The target was an OB-fold domain-containing protein from Pseudomonadota: MNHELGPEAQFFAFLKQGKFMLQRHRTSHDHVFYPRALHARGTMDDFEWVEASGDGVVYSCTHMRRPAERGGDYTIALIDLAEGPRILSRLVDVEPERVSIAMPVRATILTRSWSSAEPDCPVVAFTPLAPPAPSQGDRS

The starting binder was an antibody Fv: VH: QITLKESGPTLVKPTQTLTLTCTVSGFSLTDNLVNWIRQPPGKALEWLGVIYIDDDKDYNAAFMSRLTITKDNSKNQVVLTMNNMDPVDTATYYCARGNISFFRKPLDYWGQGTLVTVSS VL: DIQMTQSPSSLSASVGDRVTITCKASQDVYYNLAWYQQKPGKAPKLLIYDALRRFTGVPDRFSGSGYGTDFTFTISSLQPEDIATYFCQQALSLPRTFGQGTKLEIK

This is the structural model for those sequences.
């Protein structure tokens, strides 16, 4: 009996190994993201796990103001992956003022979720691919 | 300080099995990955395989029929076994850490390597 | 397998020179490229990852650029201690594959 985990659980098992995986249709090679339980094994059999390139661009972003004692400000964004899927994630290691539409970003895997329900579950976040061009030595 | 060190025989006869041990220090095999890479004299580096935290493995298909990578977390050791050695397998063999904290797990620390010669 | 081709195979330059080494991938690897330095008789060292990023402790005279299939590694001002072989590695897919290396010597 194959006790394979459902797609979402498989995705997080891959993340624990440092692998950000996408599902790819075996015939069309279209990539999809959000891992989900499919109704029939046939539809799941049409897809294979492939490792993401990690590259994307910012499609949209929203800066969320939050008091420091509650975790501080954060940026959420829709990211267009190089493979095609548009995903919702957070931008990290970047000031909100430096985020722009179409800015190249790179996946990173964080070992702590911002979810209080599953704080040890790893998550995918995104960071600027290249450091921004220096402007008056504001690198740190 | 993070170190990796390869040990094992430096001379192997054709058809024999090579066994190399990589001893790691400064990090745990429960927290990071170890890769094996070789370099034949005067040729490009060849990636052989990787062992993951949960003992899962990926091998280079060119070697996978005769290659086994195992580890013992309590001894901080990763073992490469390669069957049916041939003179073309003469190379310097390296182990290297794949840093799981980075997306593509770059080979951030390498052992000094050990030359393995395969000859009669 | 993704083939990585470096040029030149060897290179001789003077202290203070700008040195450029190129690496071509046989297919798109996006930014998934690393550069390593190996001094004679020593272990390789990671210099650049994700095509553009310097690894911790790497001097800022070392840099990388490129995307897709064409990548460049640059030493902005060559120092005597930079005598080494340099090689690229694609990090997109398994097996990881390396360029054949560029041997750098000081005139």
């Amino acid at each position: 009996m194959n006790h394979e985990l459902g797609p979402e659980a498989q995705f997080f098992a891959f993340l624990k190994q440092g692998k950000f995986m996408l599902q790819r249709h075996r015939t069309s090679h279209d990539h999809v993201f959000y891992p989900r339980a499919l109704h029939a094994r046939g539809t799941m059999d049409d897809f294979e796990w492939v490792e993401a390139s990690g590259d994307g661009v910012v499609y949209s972003c929203t800066h969320m103001r939050r008091p420091a004692e509650r975790g501080g400000d954060y940026t959420i964004a829709l990211i267009d992956l190089a493979e095609g899927p548009r995903i919702l994630s957070r931008l990290v290691d970047v000031e909100p003022e430096r985020v722009s539409i179409a800015m190249p970003v790179r996946a990173t895997i964080l070992t702590r979720s911002w979810s209080s329900a599953e704080p040890d579950c790893p998550v995918v976040a995104f960071t600027p691919l290249a450091p921004p061009a220096p402007s008056q030595g504001d690198r740190s | 300080q993070i170190t990796l060190k390869e040990s094992g025989p430096t001379l192997v006869k054709p058809t024999q099995t090579l066994t190399l041990t990589c001893t790691v220090s400064g990090f745990s095999l429960t927290d990071n990955l170890v890769n094996w890479i070789r370099q034949p004299p005067g040729k490009a580096l060849e990636w052989l395989g990787v062992i993951y935290i949960d003992d899962d493995k990926d091998y280079n298909a060119a070697f996978m029929s005769r290659l086994t990578i195992t580890k013992d977390n309590s001894k901080n050791q990763v073992v490469l076994t390669m069957n049916n050695m041939d003179p073309v397998d003469t190379a310097t063999y390296y182990c290297a850490r794949g840093n799981i904290s980075f997306f593509r797990k770059p080979l951030d620390y390498w052992g000094q390597g050990t030359l393995v010669t395969v000859s009669s | 397998d993704i083939q990585m081709t470096q040029s030149p195979s060897s290179l001789s330059a003077s202290v203070g020179d700008r040195v450029t080494i190129t690496c071509k991938a046989s297919q798109d690897v996006y930014y998934n490229l690393a550069w390593y330095q190996q001094k004679p008789g020593k272990a390789p060292k990671l210099l650049i990852y994700d095509a553009l990023r310097r690894f911790t402790g790497v001097p800022d005279r070392f840099s990388g650029s490129g995307y897709g299939t064409d990548f460049t590694f640059t030493i902005s001002s060559l120092q005597p201690e930079d005598i080494a072989t340099y090689f690229c590695q694609q990090a997109l897919s398994l097996p990881r594959t390396f360029g054949q290396g560029t041997k750098l010597e000081i005139k």

The heavy chain met a helix end and loop at target Gln17 to Phe20 and reached Glu51 and Ile109, while the light chain covered Ser53, Asp55, Arg106 and Leu129. Binder residues are prefixed H: or L:, target residues have no prefix, and numbering is sequential along each chain. Nothing was made or assayed, so all structures and binding effects are predictions.

The first design combined H:D54K, H:I100H, H:S101T and H:F103V. H:Asp54 had touched Gln17, H:Ile100 had touched Gln17 and Gly18, H:Ser101 had no steady partner, and H:Phe103 had lain against Phe20, Ser53, Gly54, Ala107 and Ile109. Predicted binding was stronger, and this became the baseline. H:Lys54 reached Lys16, H:Thr101 formed backbone hydrogen bonds with Thr108 and Ile109, H:Val103 sat against Phe20, Ala107 and Thr108, and H:His100 only grazed the target. Gln17 gained hydrogen bonds, although H:Asp58 lost its salt bridge to Lys19. The added backbone bonding may have helped, but the swaps were not separated.

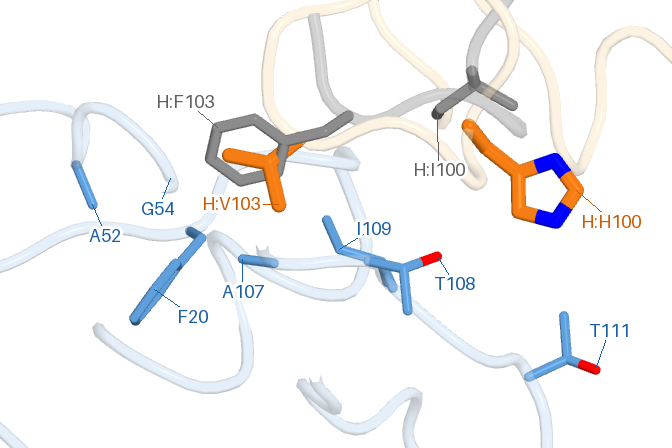
H:F103V and H:I100H near Phe20, Ala107 and Ile109, with old side chains gray, new ones orange and target residues blue. In every panel, a dashed line is a polar contact in that particular model; the text goes by what most predictions agree on, which may be fewer bonds.

The swap H:D56L replaced an aspartate that hydrogen-bonded to Gln17 and formed a salt bridge with Lys19. The predicted loss was large. No reliable pose emerged, probably because leucine's side chain can supply neither interaction.

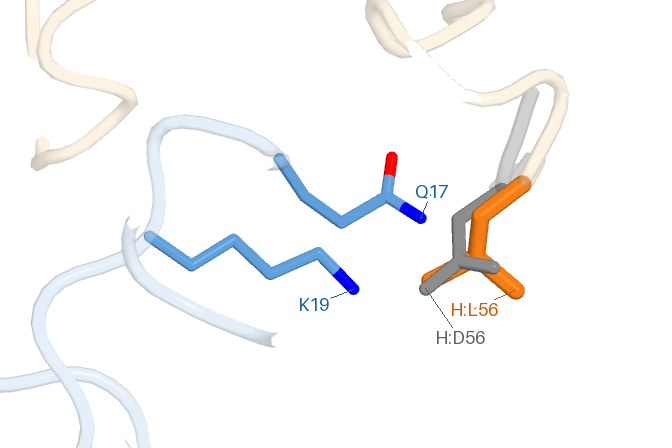
H:D56L beside Gln17 and Lys19, overlaid on the baseline pose.

L:Y31D and L:R53W were tried together. The tyrosine had contacted Asp55 and Leu129, while the arginine had lain against Arg106 and Leu129 and hydrogen-bonded to Thr127 and the Pro128 backbone. Predicted binding was much weaker, with an uncertain pose. Repulsion from Asp55 or loss of the arginine's bonds could have been responsible.

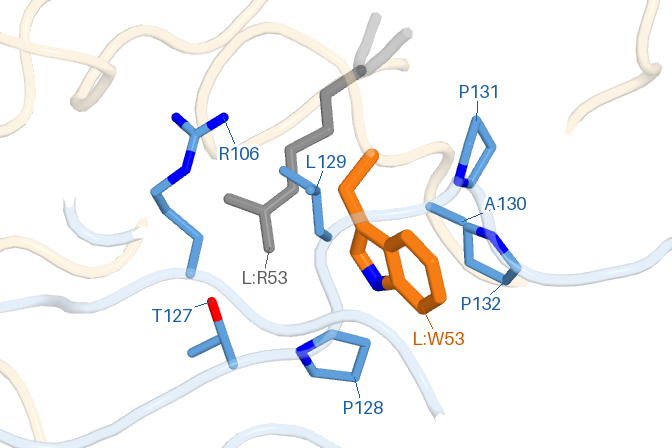
L:R53W near Arg106, Thr127, Pro128 and Leu129.

L:L92T altered a leucine resting against Ser53. A large predicted loss followed, and the binder could not be placed reliably. The shorter, more polar threonine may have covered Ser53 poorly, though that contact hardly explained so large an effect.

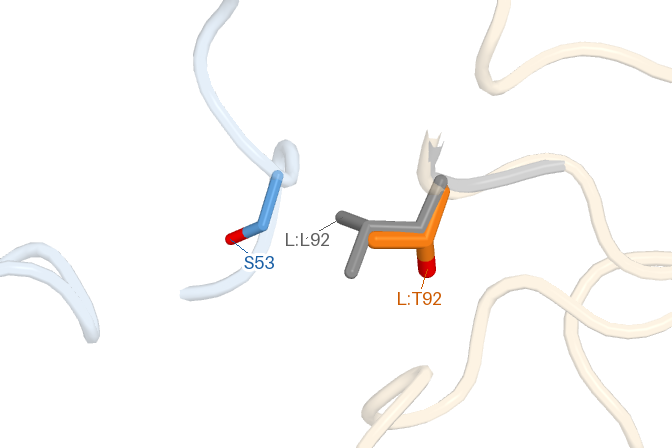
L:L92T beside Ser53, overlaid on the baseline pose.

H:V103F restored the original phenylalanine where valine touched Phe20, Ala107 and Thr108. Predicted binding was far weaker, with no dependable pose. This isolated reversal favored valine in the baseline setting, perhaps because a smaller side chain let the loop approach the target strand.

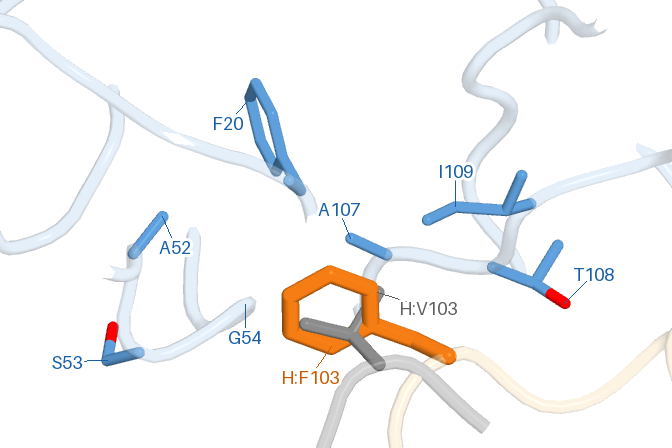
H:V103F among Phe20, Ala107, Thr108 and Ile109.

Another design paired H:D56L, at the Gln17 and Lys19 contact, with H:R104Y. The arginine had formed a salt bridge with Glu51 and a hydrogen bond to the Ala52 backbone. The result was a large predicted loss and an unresolved pose. Because H:D56L was damaging alone, the tyrosine's effect remained unknown.

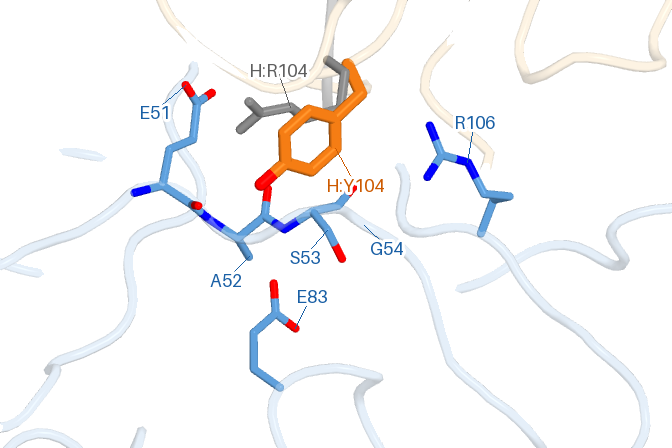
H:R104Y near Glu51, Ala52 and Ser53, overlaid on the baseline pose.

H:Y52E, H:I53Y and H:K54E changed a stretch lying against Lys16, Gln17 and Lys19, while L:L52F changed a contact with Leu129. Predicted binding was much weaker, and no trustworthy pose was found. Acidic residues might have suited the lysines, but lost packing around Gln17 or crowding by the new rings possibly outweighed any attraction.

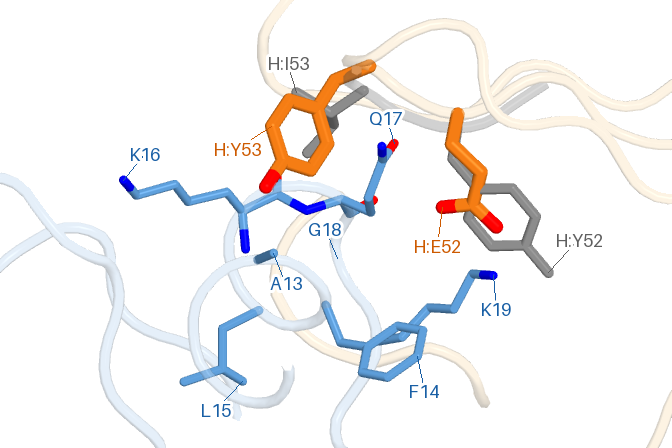
H:I53Y and H:Y52E near Lys16, Gln17 and Lys19, overlaid on the baseline pose.

Next came H:F102Y, at a position without steady contact, and H:R104P, replacing the arginine that engaged Glu51, Ala52 and Ser53. The pair gave a predicted gain and became the baseline. H:Tyr102 still had no steady partner, and H:Pro104 rested on Ser53. L:Arg96 took over the Glu51 salt bridge, and the H:Val103 backbone bonded to Arg106. Proline may have stiffened the loop in a suitable shape, although its contribution was not isolated.

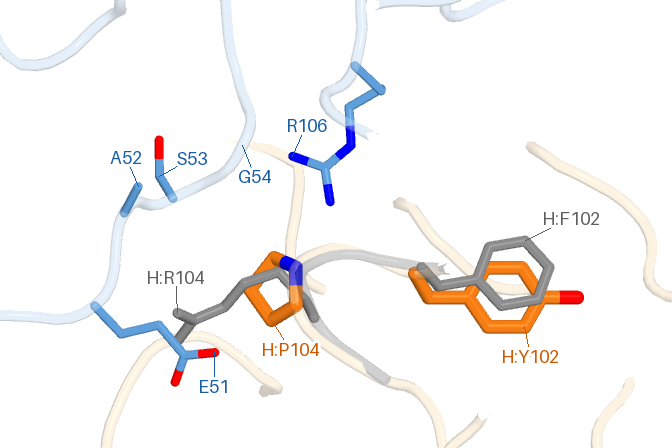
H:R104P and H:F102Y shown with Glu51, Ser53 and Arg106.

H:I53T and H:K54Q, at the Lys16 and Gln17 contacts, were combined with H:T101L and H:V103N, whose original residues engaged Phe20 and the strand from Arg106 to Ile109. Predicted binding was weaker. The pose shifted: H:Leu101 touched Thr111 instead of bonding to the strand, and H:Asn103 had no steady contact. New hydrogen bonds from H:His100 to the target backbone apparently did not make up for the lost strand bonding and nonpolar packing.

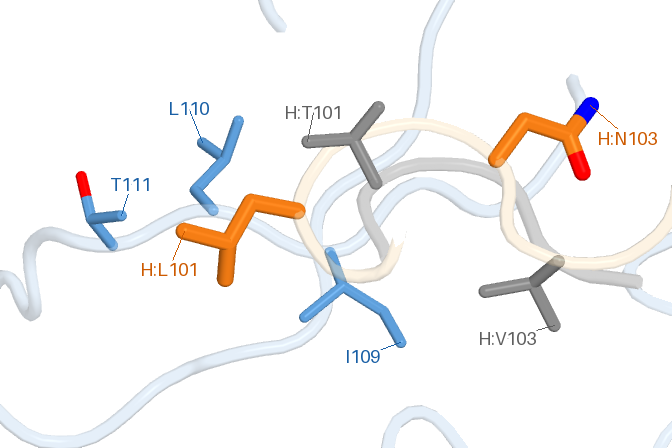
H:V103N and H:T101L shown with Ile109, Leu110 and Thr111, with the old binder overlaid on the new pose.

The following design carried H:H100W, H:K105L, L:N32L and L:D50W. The histidine had touched Thr111, the lysine had bonded to the Gly18 backbone, the asparagine had bonded to Arg106 and the Ser53 backbone, and the aspartate had formed a salt bridge with Arg106. The predicted loss was large, leaving no credible pose. Replacing polar partners with hydrophobic groups plausibly left Arg106 and the backbone sites unsatisfied.

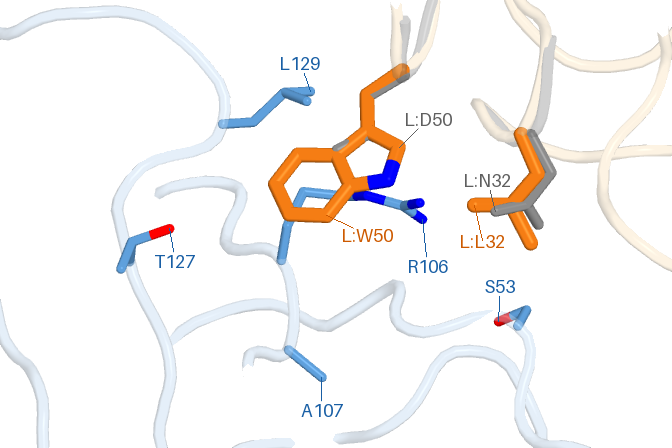
L:D50W and L:N32L near Ser53 and Arg106, overlaid on the baseline pose.

H:I53G, H:D56S, L:L52D and L:R96Y together altered packing against Gln17 and Leu129 and the salt bridges to Lys19 and Glu51. Predicted binding was far weaker, and the new contacts could not be established. Removing the charge pairs was a likely contributor, as was putting an acid beside Leu129.

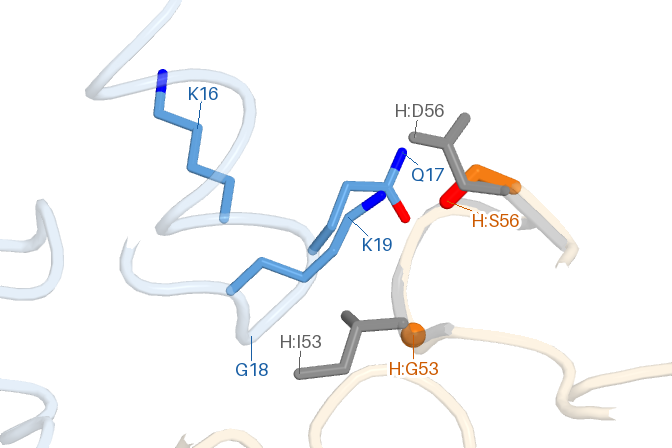
H:D56S and H:I53G near Gln17 and Lys19, overlaid on the baseline pose.

L:Y30G removed a ring that lay against Ser53, Asp55 and Ala82. Predicted binding was stronger, and the swap joined the baseline. Glycine only brushed Asp55, so the contacts did not explain the gain, though relief of crowding or backbone strain was possible.

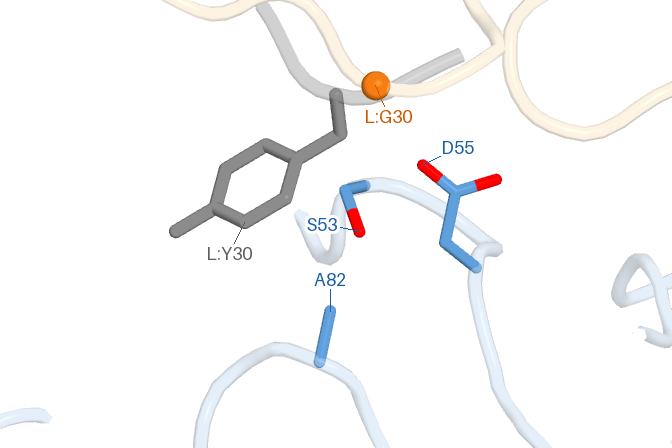
L:Y30G beside Ser53, Asp55 and Ala82.

H:K54T, H:D56G, H:H100P and L:L52M were then combined. The lysine and aspartate had engaged Lys16, Gln17 and Lys19 between them, the histidine had skimmed the target, and the leucine had touched Leu129. This brought a large predicted loss. H:Thr54 and H:Gly56 made no hydrogen bonds to Gln17, whereas H:Pro100 and L:Met52 kept roughly the earlier contacts. H:Asp58 picked up Lys19, suggesting that a substitute salt bridge could not offset the thinner bonding to Gln17.

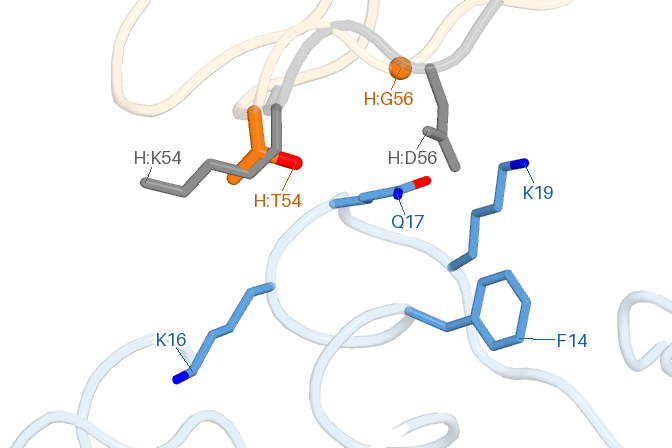
H:K54T and H:D56G near Lys16, Gln17 and Lys19.

H:L33I changed a residue that grazed Gln17, and the accompanying L:N32D changed the amide bonded to Arg106 and the Ser53 backbone. Predicted binding was much weaker, without a reliable pose. Aspartate could attract Arg106 but cannot donate a side-chain hydrogen bond to a backbone carbonyl, which may have mattered. An effect of H:L33I could not be excluded.

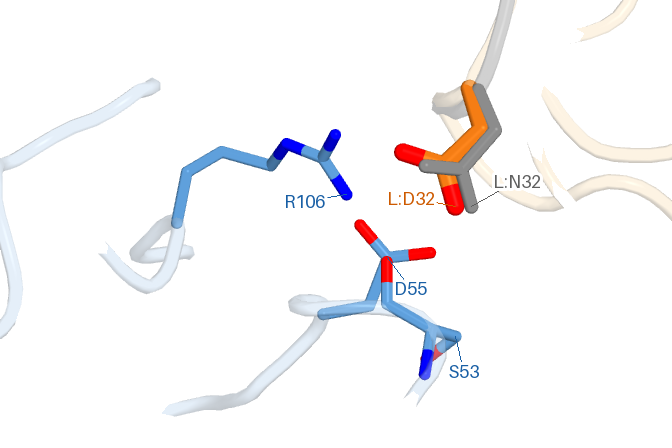
L:N32D near Ser53, Asp55 and Arg106, overlaid on the baseline pose.

The best design carried H:D54K, H:I100H, H:S101T, H:F102Y, H:F103V, H:R104P and L:Y30G, and its predicted binding was far stronger than the starting binder's: VH: QITLKESGPTLVKPTQTLTLTCTVSGFSLTDNLVNWIRQPPGKALEWLGVIYIKDDKDYNAAFMSRLTITKDNSKNQVVLTMNNMDPVDTATYYCARGNHTYVPKPLDYWGQGTLVTVSS VL: DIQMTQSPSSLSASVGDRVTITCKASQDVGYNLAWYQQKPGKAPKLLIYDALRRFTGVPDRFSGSGYGTDFTFTISSLQPEDIATYFCQQALSLPRTFGQGTKLEIK

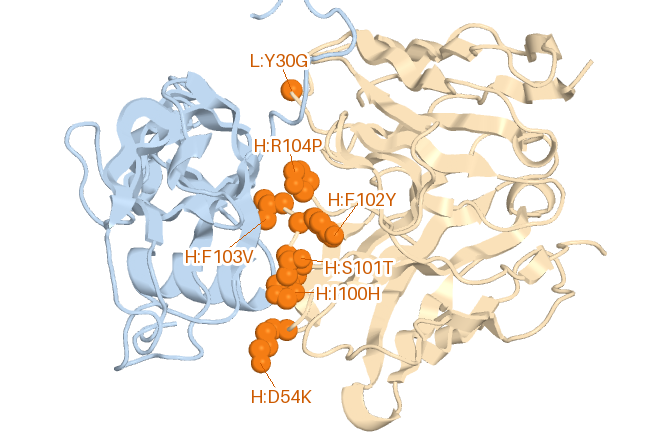
The final complex, with the target pale blue, the binder pale orange and changed side chains as orange spheres.

Overall, the predictions favored a heavy-chain loop whose backbone bonded to Gln17, with an acidic H:Asp56 also engaging Lys19. Along the target strand they favored backbone bonding from H:Thr101 and a compact, nonpolar H:Val103 against Phe20 and Ala107 to Ile109. Single swaps supported H:Asp56, H:Val103, a hydrophobic L:Leu92 over Ser53 and glycine over tyrosine at L:30. Combined swaps suggested, less firmly, keeping polar L:Asn32 and acidic L:Asp50 at Arg106, H:Lys105 at the Gly18 backbone, and L:Tyr31, L:Leu52 and L:Arg53 around Leu129, while proline was accommodated at H:104. The predictions disfavored restoring a bulky ring at H:103 and stripping the polar partners from Gln17, Lys19 or Arg106.